Q: The target is a PF13036 family protein from Leptospira, with this sequence: MGGGSSSPPSDRAGILYSHILSCQTHEPPPNSTKMRILFLPLFLSYFYVSCSTVSYHKTDKAKPTKQWGVLEVKETVRNMSHSLSTYYKTDLKTGYLEWKSLQNSTSEHIDTKLITNEILNQLTKDKVPFVDTSIREEATTEIAFGKTGMVSADSRLSVGKFKSPSHKIKGEINEVVNYEAGSRIQYITVTLFLVSLETNQIVWSEQTNFLKTSRVEGYGL

The starting design is a 66-residue minibinder: SSEDYKALHDYIKKIVPDGDPGEVLIIFNPKSDSLEYYNSYGQLVELSDEDAETLKQFMKKLFGLN

Folding the sequences together gives this model.
Amino acid sequence: MGGGSSSPPSDRAGILYSHILSCQTHEPPPNSTKMRILFLPLFLSYFYVSCSTVSYHKTDKAKPTKQWGVLEVKETVRNMSHSLSTYYKTDLKTGYLEWKSLQNSTSEHIDTKLITNEILNQLTKDKVPFVDTSIREEATTEIAFGKTGMVSADSRLSVGKFKSPSHKIKGEINEVVNYEAGSRIQYITVTLFLVSLETNQIVWSEQTNFLKTSRVEGYGL
Amino acid sequence: SSEDYKALHDYIKKIVPDGDPGEVLIIFNPKSDSLEYYNSYGQLVELSDEDAETLKQFMKKLFGLN
């Protein structure tokens, strides 16, 4: 079954359409009236044989758009994970963390779940303890089922082993946008807080700042 | 303030080729006092110590971190 296999991508479009013709762009000449006239210019039909001249613009309008991307994710994850792991190991030393939220307050589509999952992954690799209370109801049901005798003793869940979160991580991604001389200047700030559930104190915070410039996009201001 | 944005933008134009910042990414971590500059090709640029410090001061002023 070669269902997933496909030819390497190629730009055979030129071959398919015989655009070996040196196609001009389709932007109309200053006066687009002229072709008409022409049943006379035989190369005209030669050059435009393919019925609708197709002009391929290499990466049409391919100004790179510089949106929230991999560099921002990597640095956010690196800085936040390192800072929080260090704080846990040197200052907090005990307790169980749980993620509360990471809110995107920017105009960009930012995958905040990707960010929080990567931070969680790094923190657990560093042995920072996490809990996930969202599964408590299911876990409680499984513990109760184990008491029925229907689960083997070597796999049965024990009572009294749950850990409660001691701290919540919350954060926000904010932006400020400014325009200067045809450039868009975007500030993005990622801020995380660690909040003690027992005291409601913010006991740790960290910030990563990004400044992004880009040309004003669109029809060409 | 808008004056701070203009000053930063003018400085970036000074240190990029042809005075066009294009698409630039600056990353600043205030706690570690670290700054990275990525050019429009996504390459990390090795800034002189003077330029790096100047950009840090702009970032600190704009984010109210002074």

Where does it sit?

A: Its first strand pairs with the target strand spanning N209 to T213, beside a target helix carrying L71, E75 and N79. All structures and outcomes here are computed predictions, with no assay behind them. Each variant is compared with the parent, the best design so far.

Q: Is L25→Y with I26→D likely to make the binder stickier?

A: No, likely far less sticky. In the parent, L25 rests against target L71, E72, F210 and K212, while I26 pairs with and packs against target L211. The variant cannot be placed reliably. Putting a charge beside that leucine may be costly, but the mutations are not separated.

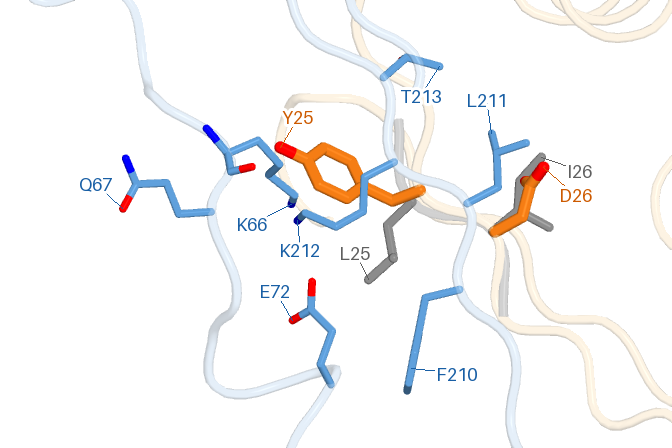
L25→Y and I26→D overlaid on the parent's pose near target E72, F210 and L211, with old side chains gray, new ones orange and target residues blue. In every panel, a dashed line is a polar contact in that particular model; the discussion ignores those that don't recur across predictions.

Q: Predict the consequence of L8→Y with E36→F for target engagement.

A: Probably weaker engagement. In the first helix, Y8 keeps leucine's contact with target L211 and adds I185 and T213. F36 removes an acid near target E75 but finds no steady partner. The binder shifts and its H9 leaves target E180 and I185, perhaps outweighing the gains.

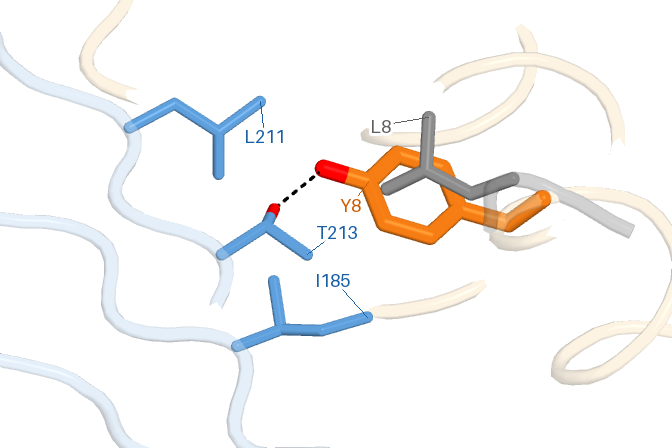
L8→Y beside target I185, L211 and T213.

Q: True or false: F28→L with N29→S would cost some binding.

A: True, a loss is predicted. L28 preserves the backbone pairing with target N209. However, N29 hydrogen-bonds to target E75, N79 and T208, which the shorter serine only grazes, a plausible cause.

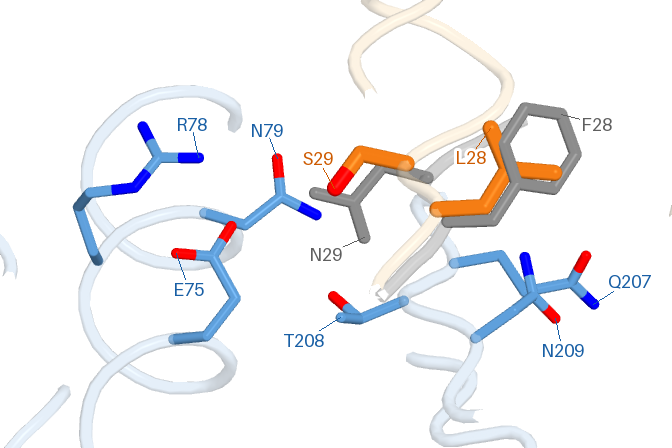
F28→L and N29→S near target E75, N79, T208 and N209.

Q: Might the variant with D20→A and L25→N bind more poorly?

A: Yes, much poorer binding is expected. Loop residue D20 loses its salt bridge to target R215. N25 retains target L71 and K212 but gives up E72 and F210, and the binder shifts. Both the charge pair and the hydrophobic packing may matter.

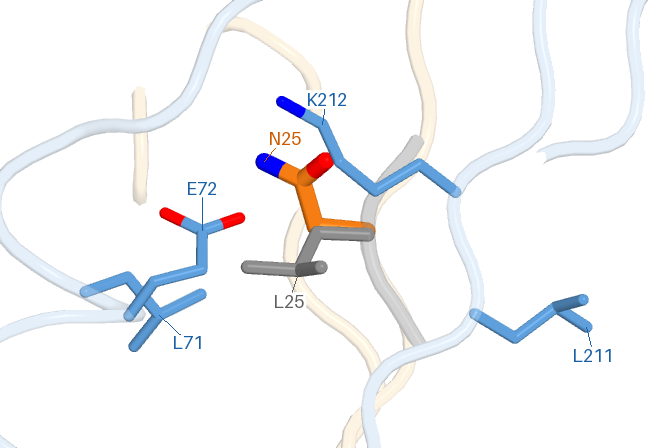
L25→N beside target L71, E72 and K212.

Q: Are K6→Y and I27→Y likely to make it stickier?

A: No, likely much less sticky. K6 only brushes target E180, whereas Y6 meets A181. On the first strand, Y27 keeps isoleucine's contacts with target E75 and F210 and adds T208. Yet the binder moves and its G22 loses a hydrogen bond to target T213, so the ring at 27 may be too bulky.

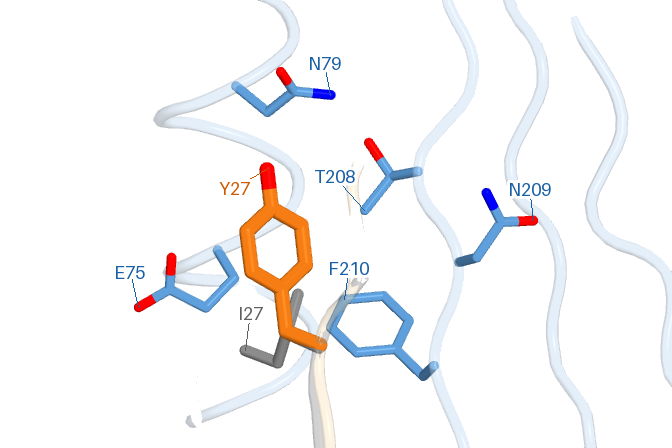
I27→Y beside target E75, T208 and F210.

Q: What do E23→K and N29→H mean for engagement?

A: Probably weaker engagement. K23 trades packing against target S214 for a backbone bond to T213. H29 still hydrogen-bonds to target E75, but no longer to N79 or T208, suggesting that asparagine's amide better suits this polar cluster.

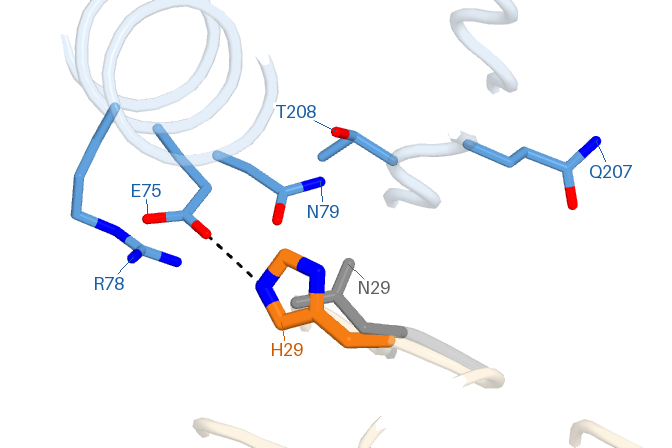
N29→H beside target E75, N79 and T208.

Q: True or false: L8→W with Q43→E would cost some binding.

A: False; it gains predicted binding and becomes the parent. W8 extends leucine's packing from target L211 to T213, and the pose shifts. Loop position 43 has no steady contact before or after. The larger side chain might help, but neither mutation is isolated.

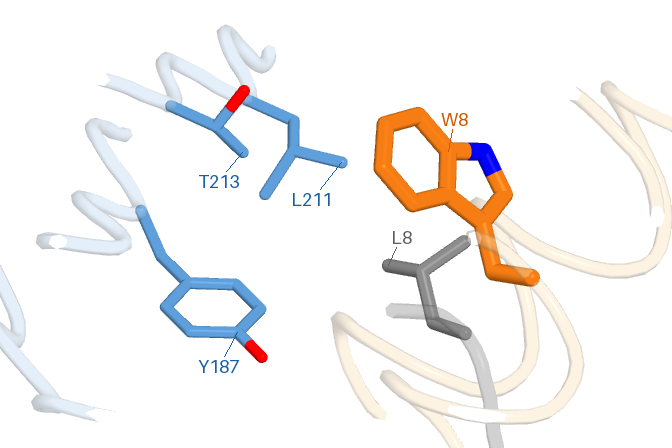
L8→W near target Y187, L211 and T213.

Q: Might K6→R with G22→N bind more poorly?

A: No; it should bind better, and both mutations carry forward. Position 6 has no lasting contact either way. In the loop, N22 keeps glycine's backbone bonds to target T213 and S214 and adds packing against R215, which may contribute.

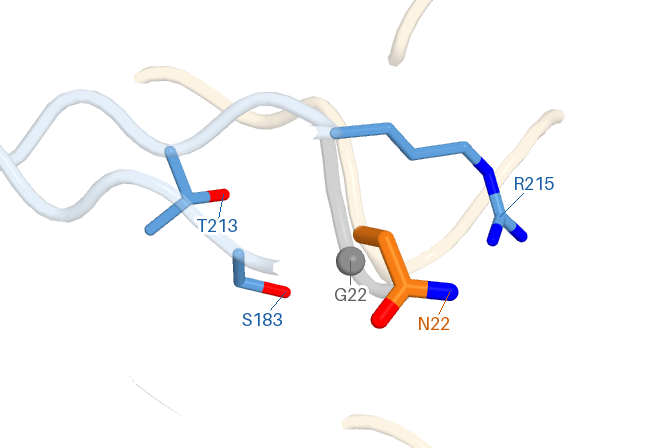
G22→N beside target S183, T213 and R215.

Q: Is I27→L with E36→K likely to be stickier?

A: No, likely far less sticky. On the second strand, K36 replaces repulsion from target E75 with a salt bridge, but approaches the positive R78. L27 still touches target E75 and F210. The binder shifts and its N29 loses the bond to E75, so the new charge or altered branching may disturb this region.

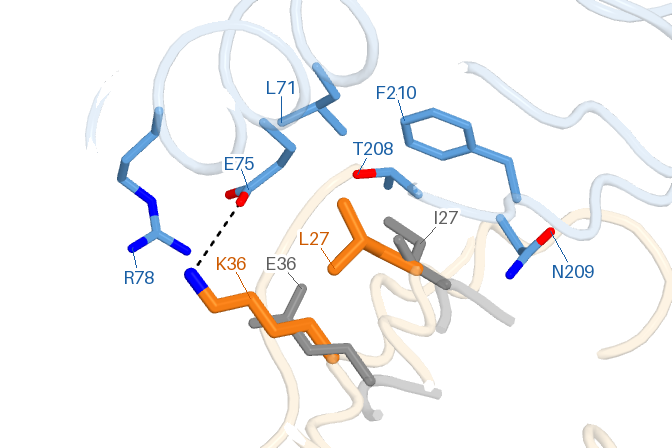
I27→L and E36→K near target E75, R78 and F210.

Q: Predict how N22→E with L25→Y affects engagement.

A: Probably weaker engagement. Both keep their earlier contacts. E22 adds a hydrogen bond to target S183, while Y25 reaches target P64 and bonds to E72. These contacts do not explain the decline.

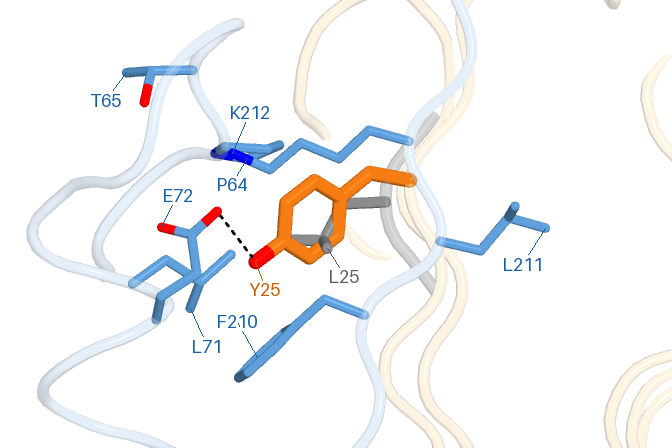
L25→Y among target P64, L71, E72 and F210.

Q: True or false: I27→V with E36→D would sacrifice some binding.

A: True, modelled binding drops. V27 still meets target E75 and F210, and D36 leaves an acid near E75. Elsewhere, binder N22 and N29 lose bonds to target T213 and E75, respectively. The shorter side chains may support the interface less well.

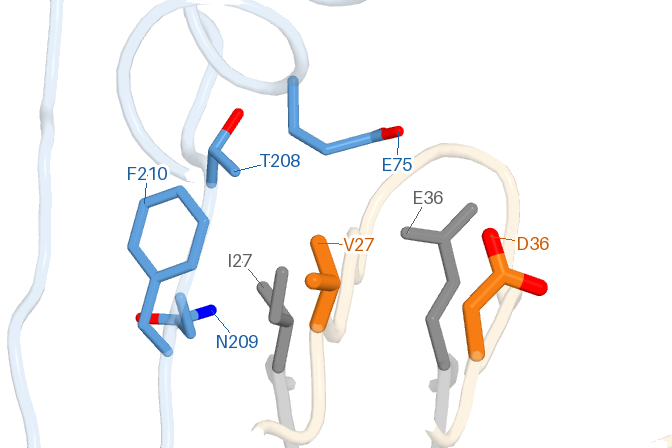
I27→V and E36→D near target E75 and F210.

Q: Might W8→L with L65→N be expected to bind more poorly?

A: No; it should bind better, and it becomes the parent. L8 only skims target L211, where tryptophan packs against L211 and T213. Near the binder's end, N65 drops leucine's faint contacts with target Q207 and N209. Binder S2 gains a hydrogen bond to target E180, but the local contacts leave the improvement unexplained.

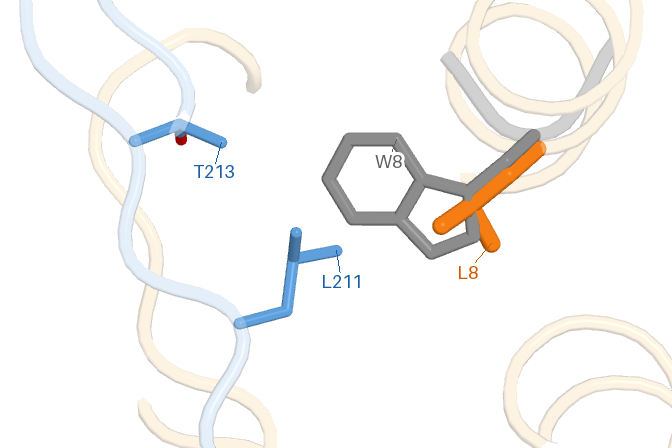
W8→L beside target L211 and T213.

Q: Are S34→T and Y41→D likely to make the binder stickier?

A: No, likely less sticky. Strand residue S34 grazes target R78, loop residue Y41 grazes target K61, and neither replacement holds a contact. The cost may be indirect, since binder S2 loses target E180 and binder F63 loses target L211.

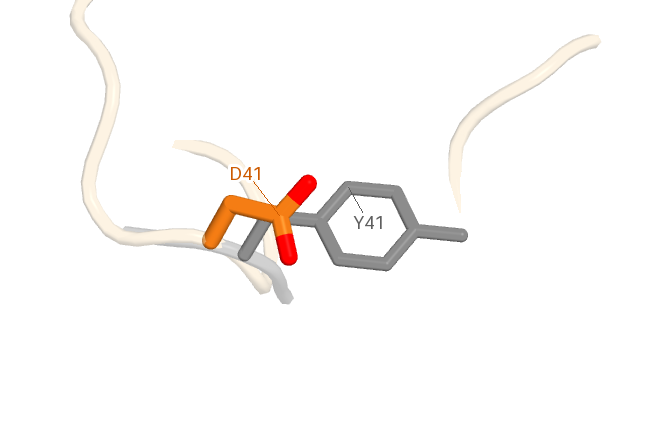
Y41→D, with no target residue near enough to draw.

Q: What is the forecast for engagement with K31→N and M59→F?

A: Probably weaker engagement. Loop residue K31 hydrogen-bonds to the backbone of target S205, whereas N31 bonds to E206. In the second helix, F59 keeps target L211 and adds Y187. The binder shifts and its Y5 leaves target I185 and T213, possibly offsetting those additions.

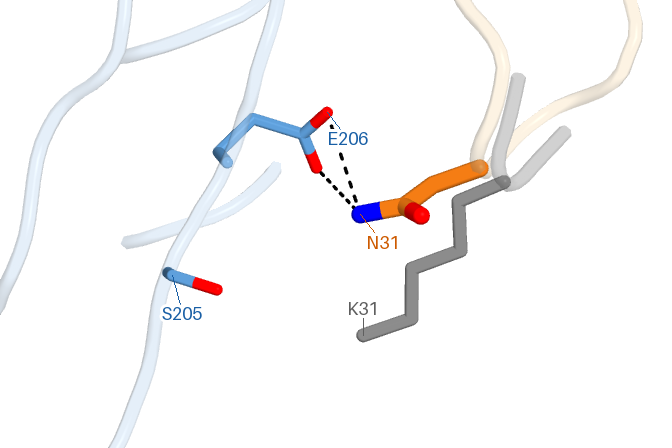
K31→N beside target S205 and E206.

Q: True or false: D20→Y with L62→F would cost some binding.

A: True, binding is predicted to fall. F62 lies against target Y187 as leucine does. Y20 touches target T213 but forfeits the salt bridge to R215. As with alanine here, losing the acid is a plausible cause.

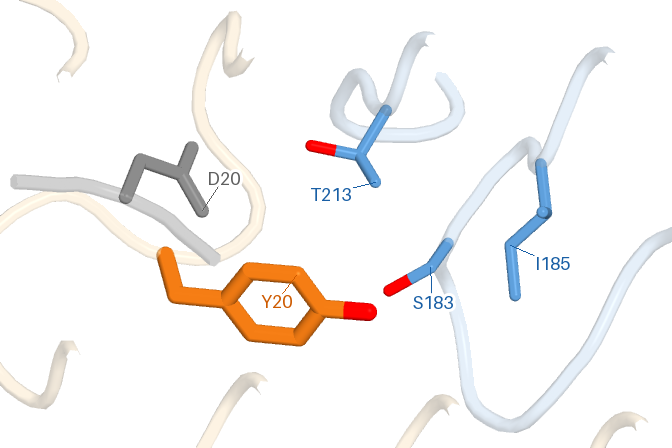
D20→Y near target S183, I185 and T213.

Q: Might the variant with S2→K and N22→L bind more poorly?

A: No; binding should be similar, so the parent stays. K2 loses serine's hydrogen bond to target E180. L22 loses one to target S183 but keeps its backbone bonds and adds packing against target Y219, which may compensate.

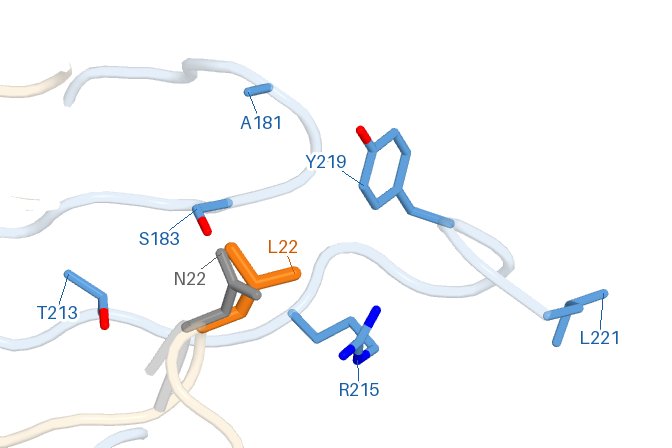
N22→L near target S183, R215 and Y219.

Q: Which design comes out best overall?

A: The one carrying K6→R, G22→N, Q43→E and L65→N, with leucine restored at position 8. It is predicted to bind far better than the start. In its confidently modelled interface, R6 and E43 form salt bridges with target E180 and K61, respectively, though neither does when introduced.

Its sequence is: SSEDYRALHDYIKKIVPDGDPNEVLIIFNPKSDSLEYYNSYGELVELSDEDAETLKQFMKKLFGNN

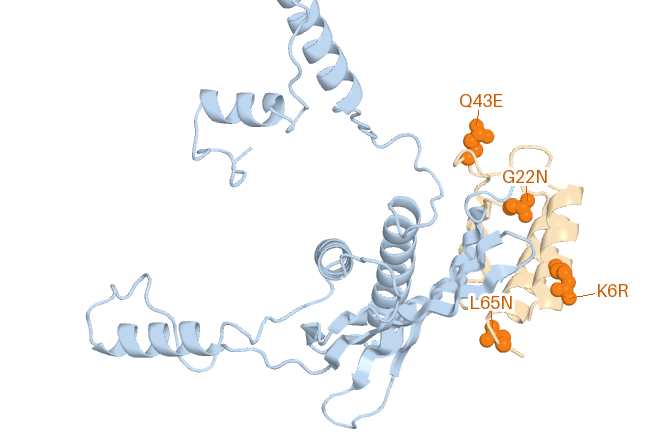
The final complex, with the target pale blue, the binder pale orange and side chains that differ from the start as orange spheres.

Q: What does this target want from a binder?

A: The predictions favor a strand whose V24, I26 and F28 pair with target T213, L211 and N209. Along it, they favor aliphatic L25, I26 and I27 against target L71, F210 and L211, and the amide of N29 for target E75, N79 and T208. An acid at binder position 20 complements target R215, while hydrophobic M59, L62 and F63 cover target Y187 and L211. Binder position 22 appears to accept asparagine or leucine.

They disfavor variants that put charge at 26, change L25 to tyrosine or asparagine, reshape I27 or N29, or remove the acid at 20. Because the mutations come in pairs, these preferences are inferences, and extra contacts alone do not ensure better predicted binding.